# Recognition of CheW by a minibinder

A tryptophan sits in a loop of the target, the chemotaxis protein CheW from Myxococcota, beside strands rich in valine and leucine. This surface, which also bears several arginines, is the site engaged by a 91-residue minibinder. All structures and binding effects described here come from computation rather than measurement.

Target sequence: MLGVVMHVLEFEIGSTRYAVPVERVVEVVLRVWLTALPGAPPAVVGAFNYRGAATVAVDLRSRLGHPERPPSPGDHLIVVRGARRTLALVVDRVRSLREIPLSLVQAPSIALPHVRGIATLDDGLLLLEDLDAVLSLDEEESVARALSPPATASAP

Starting binder sequence: NKVEIIEELIEDAENILEMLKEGKSAEEVMDEVISSDFYPDFWEKHQEDPKLNDVFIAFGKIFFELDEDTVKENIDELEELKEEAIEEEKQ

Each mutant is made from the best design so far, called the baseline, and is compared with it. Replacements are always in the binder.

(1) F63P changes a loop phenylalanine that rests on target L30. Predicted target engagement improves relative to the starting design, and this mutant becomes the baseline. The proline makes no steady contact itself, but the interface shifts around it. Binder G60 gains a backbone hydrogen bond with target L30, binder M30 meets the same leucine, and binder W43 lies against target R31. Meanwhile, binder P50 and N53 lose their contacts with target W33, and N53 also leaves target V32. Proline restricts the backbone, so the benefit may come from a loop shape that pairs more readily with the target strand.

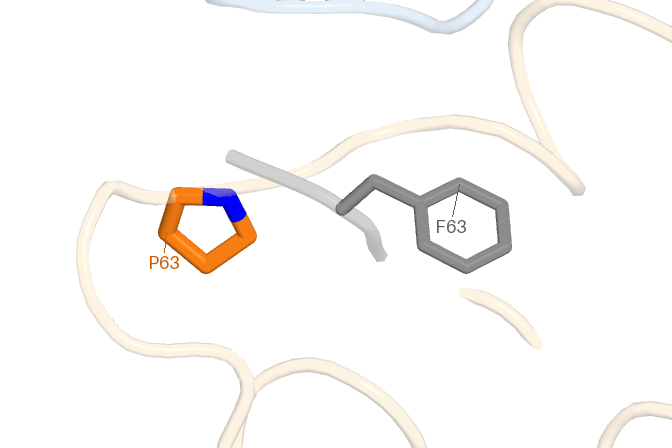
F63P is shown with the old binder laid onto the new pose, the old side chain gray and the new one orange; target residues, otherwise blue, are too distant to be drawn. Here and below, any dashes link polar atoms that lie close in one sampled model; the description keeps to bonds found in a majority of the models.

(2) N53D and E77D alter two helical positions. N53 hydrogen-bonds to the backbone of target N49, and E77 forms a salt bridge with target R51. According to the prediction, the pair makes the binder no better or worse at holding the target, and the baseline stays. D53 keeps the hydrogen bond and also packs against N49, while the shorter D77 loses the salt bridge. Elsewhere, binder W43 gains contact with target W33 and binder Y39 leaves target L30. These gains and losses may cancel, or each may matter little.

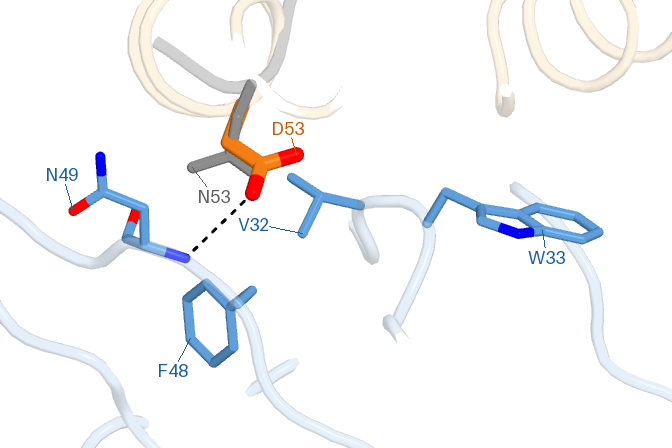
N53D is shown with target V32, W33, F48 and N49.

(3) I62N and F64W flank the new proline. I62 shares a backbone hydrogen bond with target V28 and touches V28, L30 and H76, while F64 lies against target L9, V22, V25 and L97. Following these replacements, predicted binding is greatly enhanced, and both are carried forward. N62 retains only the backbone bond. W64 keeps L9 and L97 and exchanges its other partners for target V28, V94 and S96, and binder P63 now settles onto target V28, V29 and L30. The broad indole plausibly suits this largely nonpolar patch, although the asparagine may also help the loop to seat, so neither replacement can take the credit alone.

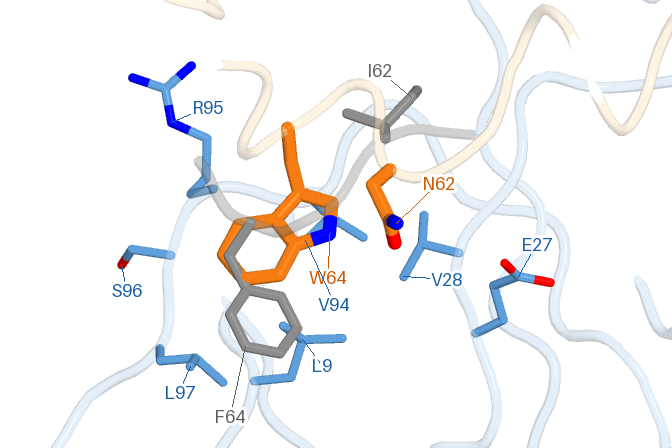
F64W and I62N are shown, the old binder laid onto the new pose, with target L9, E27, V28, V94, R95, S96 and L97.

(4) I34T and N53E replace an isoleucine that touches target G74 and an asparagine that lies against target N49 and bonds to its backbone. For this mutant, the computed strength of binding shrinks, and neither replacement is kept. T34 reaches target L30, P73 and G74, E53 adds target F48 to the N49 contacts, and binder P40 meets target P73. The wider contact does not explain the loss, though partly burying more polar groups could carry a cost.

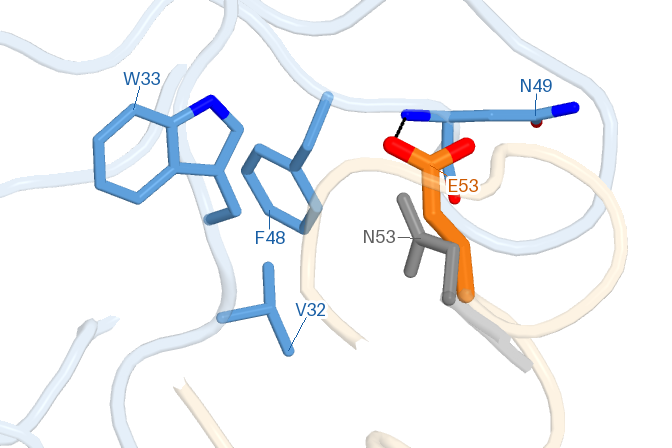
N53E is shown with target V32, W33, F48 and N49.

(5) Y39F removes the hydroxyl from a helix 3 tyrosine that rests on target P73. Scoring the replacement suggests poorer binding, so the tyrosine stays. F39 still rests on P73, and the contacts offer no clear cause. Since only the hydroxyl differs, it presumably contributes, perhaps by suiting a partly solvated position or by steadying the binder itself.

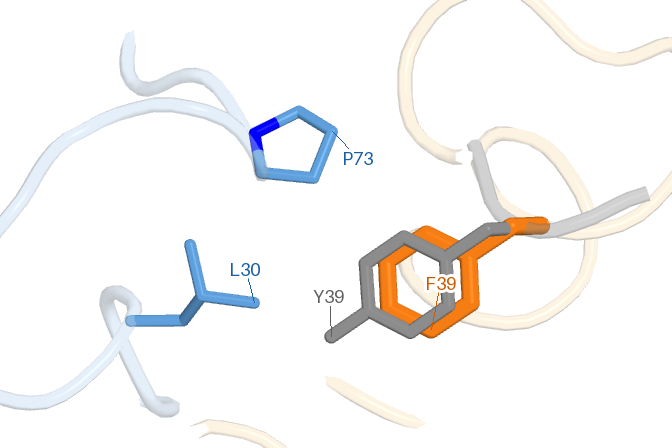
Y39F is shown with target L30 and P73.

(6) E27K reverses the charge of a helix 2 glutamate that forms salt bridges with target R93 and R95, and Y39L replaces the ring lying on target P73. Modelled engagement is reduced relative to the baseline, which is retained. K27 finds no lasting partner, and L39 leaves P73 and only grazes target L30, although binder N53 gains contact with target V32. A lysine is a poor electrostatic match for two arginines, and leucine lacks the flat face that a tyrosine offers to proline. Either change could account for the decline.

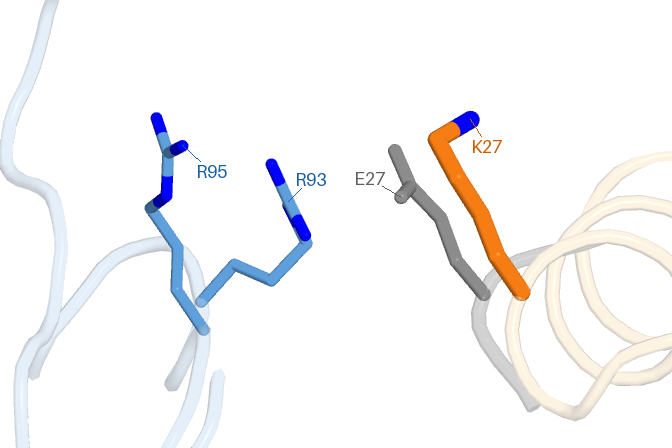
Binder E27K is shown with target R93 and R95.

(7) I34R puts a long, charged side chain in place of the helix 2 isoleucine touching target G74. The prediction is that this makes the binder worse at holding the target, and the mutant is set aside. R34 keeps the G74 contact and adds a hydrogen bond to target H76. That bond may be too little to repay the cost of desolvating a positive charge and placing it near target R93.

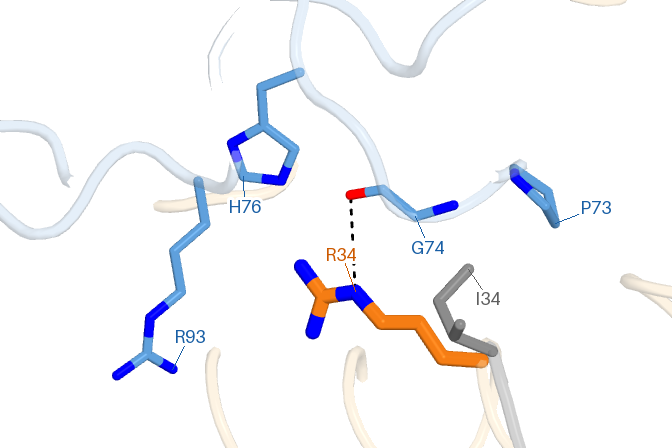
I34R is shown with target P73, G74, H76 and R93.

(8) I57V shortens a helix 4 side chain packed against target F48 and Y50, while P63E replaces the proline covering target V28, V29, L30 and H76. After these replacements, predicted binding is sharply reduced, and the baseline stands. V57 only brushes the two rings and nearby valines. E63 hydrogen-bonds to H76 and lies against it, but gives up the three nonpolar strand residues. Binder W64 also loses target S96, while binder F56 gains target V32. Poorer hydrophobic packing at both positions and a looser loop are likely causes, in unknown proportions.

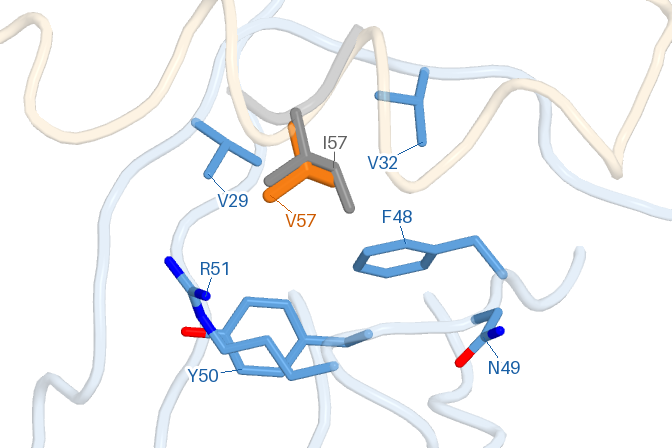
I57V is shown with target V29, V32, F48, N49, Y50 and R51.

(9) P40Y changes a helix 3 proline in marginal contact with target P73, and Q47M changes a loop glutamine lying on target W33. For this mutant, the expected strength of binding falls, and both replacements are dropped. Y40 now packs against P73, M47 remains on W33, and binder I34 gains target L30. Nothing in these contacts accounts for the decline, although losing the proline might disturb the local shape of the binder.

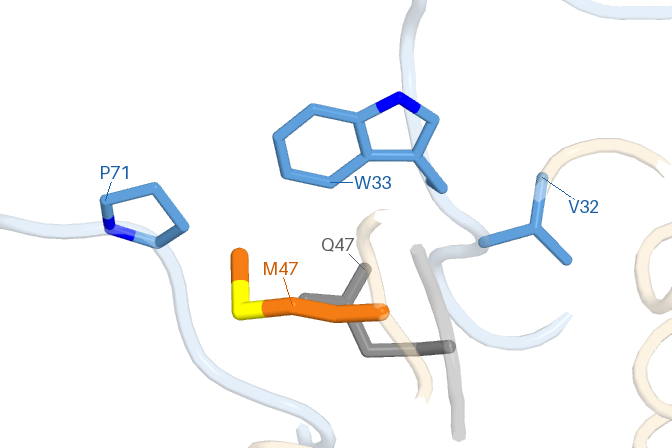
Q47M is shown with target V32, W33 and P71.

(10) Q47K and E65K introduce two loop lysines, one for the glutamine on target W33 and one for a glutamate with no persistent target contact. Scoring the pair suggests better binding, and this mutant becomes the baseline. K47 lies on W33, K65 has no steady partner, and binder W43 loses contact with target R31 and S72. A lysine beside an indole can form a cation–π interaction, and the binder's more positive charge might help at longer range. The contacts establish neither explanation, and the gain belongs to the pair.

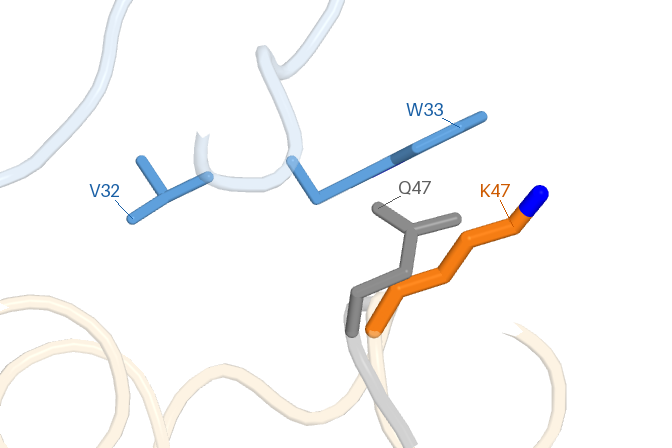
Q47K is shown with target V32 and W33.

(11) I34T and N53E are now made on the lysine-bearing baseline, where I34 still touches target G74 and N53 still engages target N49. Predicted engagement is comparable to that of the baseline, which is kept. T34 adds target L30, E53 adds target F48, and binder E27 packs against target R93. The same pair is unfavorable in mutant 4, so its effect appears to depend on the surrounding sequence, but in neither setting do the extra contacts bring a gain.

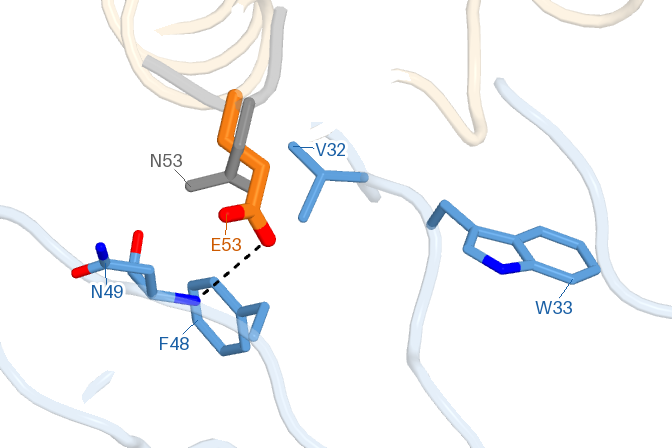
N53E is shown among target V32, W33, F48 and N49.

(12) D69E lengthens an acidic side chain in helix 5 that has no regular contact with the target. According to the prediction, the binder holds the target about as well as before, and the baseline is unchanged. E69 likewise finds no partner, as might be expected of a conservative replacement outside the interface.

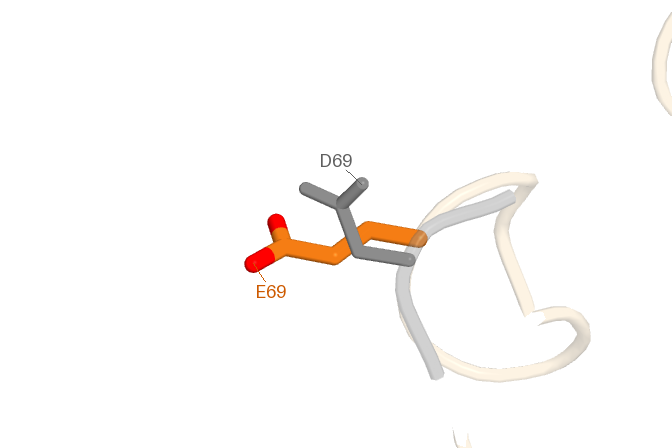
D69E is shown, with no target residue near enough to be drawn.

(13) N53E is made alone, replacing the helix 4 asparagine that touches target N49 and bonds to its backbone. Following this replacement, computed binding is essentially unaltered, and N53 stays. E53 preserves both interactions and adds target F48. Asparagine, aspartate and glutamate all maintain the hydrogen bond, which suggests a tolerant position. The result also hints that I34T contributes to the loss in mutant 4, although the baselines differ.

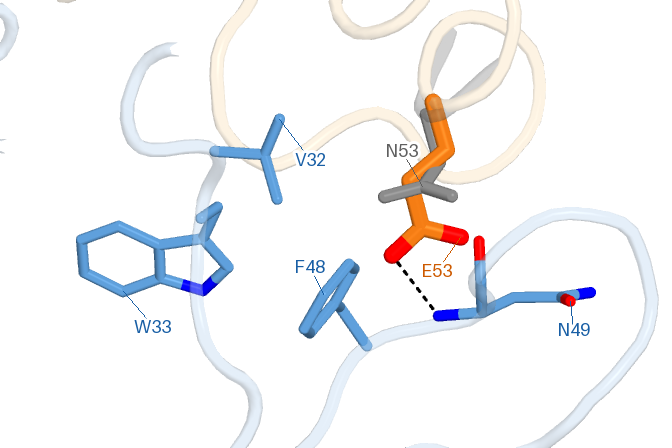
N53E is shown beside target V32, W33, F48 and N49.

(14) I57F and K61W introduce two aromatic side chains. I57 sits against target F48 and Y50, while loop residue K61 touches target E27 and lies near the like charge of target R51. For this mutant, the predicted strength of binding shrinks greatly, and the baseline is retained. F57 keeps both rings, adds target V29 and V32, and makes a backbone hydrogen bond to R51. W61 leaves target E27 for target V28, where it packs and pairs backbones. Binder Y39 and W43 also gain contacts, but binder E27 loses its salt bridge to target R95, and binder N53 loses target N49 altogether. The added bulk probably shifts the binder at the expense of these polar interactions, though either replacement could be responsible.

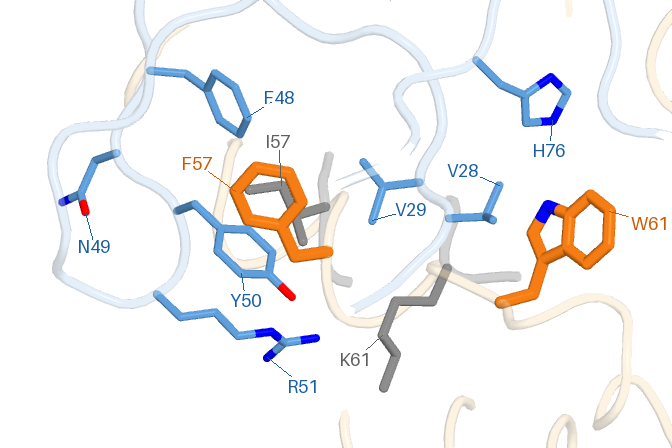
I57F and K61W are shown with target V28, V29, F48, N49, Y50, R51 and H76.

(15) D31Q neutralizes a helix 2 aspartate that forms a salt bridge with target R93, and W64D replaces the indole spanning target L9, V28, V94, S96 and L97. Scoring this mutant suggests poorer binding, and it is not adopted. Q31 scarcely reaches R93, and D64 retains only V28 and V94. The loss of an ion pair and the placement of a small, charged group on a nonpolar patch are both plausible causes.

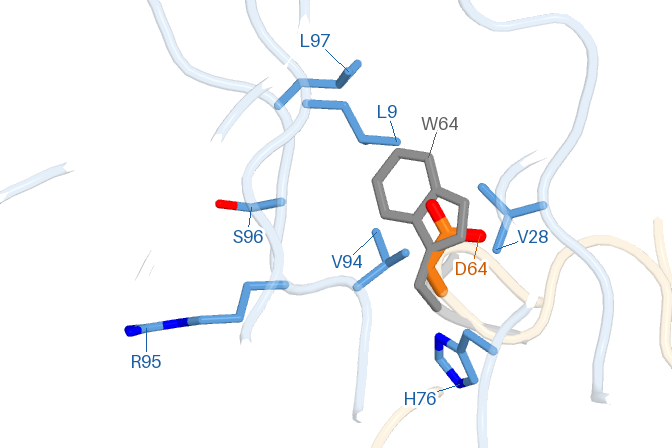
W64D is shown with target L9, V28, H76, V94, R95, S96 and L97.

The best design overall is mutant 10, which carries Q47K, I62N, F63P, F64W and E65K. It is predicted to bind far better than the starting design, and its interface is modelled with confidence.

Final binder sequence: NKVEIIEELIEDAENILEMLKEGKSAEEVMDEVISSDFYPDFWEKHKEDPKLNDVFIAFGKNPWKLDEDTVKENIDELEELKEEAIEEEKQ

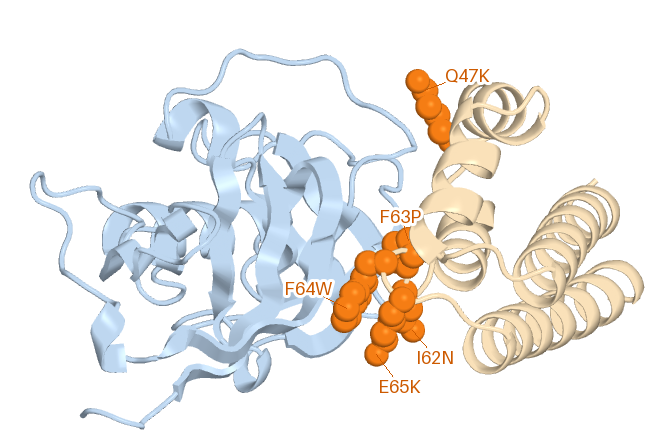
The whole final complex is shown with the target pale blue, the binder pale orange and the side chains that differ from the start as orange spheres.

The predictions favor a binder that lays a loop along the target strand from V28 to L30, with backbone hydrogen bonds from binder G60 and N62. Proline suits binder position 63, and is the only replacement that helps when made alone. Tryptophan at 64 covers target L9, V28, V94, S96 and L97, and gives the largest gain in company with asparagine at 62.

Around this loop, the favored binder keeps acidic residues at 27 and 31 opposite target R93 and R95, isoleucine at 34 against target G74, tyrosine at 39 on target P73, and isoleucine at 57 against target F48 and Y50. Binder position 53 accepts an amide or an acid beside target N49. Lysine at 47, lying on target W33, is favored together with lysine at 65.

The predictions disfavor arginine at binder position 34 and even the modest change to phenylalanine at 39. On the less direct evidence of paired replacements, they also argue against removing the acids at 27 and 31, placing acids at 63 or 64, resizing 57, adding bulk at 61, or combining tyrosine at 40 with methionine at 47. Several mutants touch more of CheW without any predicted benefit, so added contact is a poor guide unless the seated loop and its surrounding charge pairs are also considered.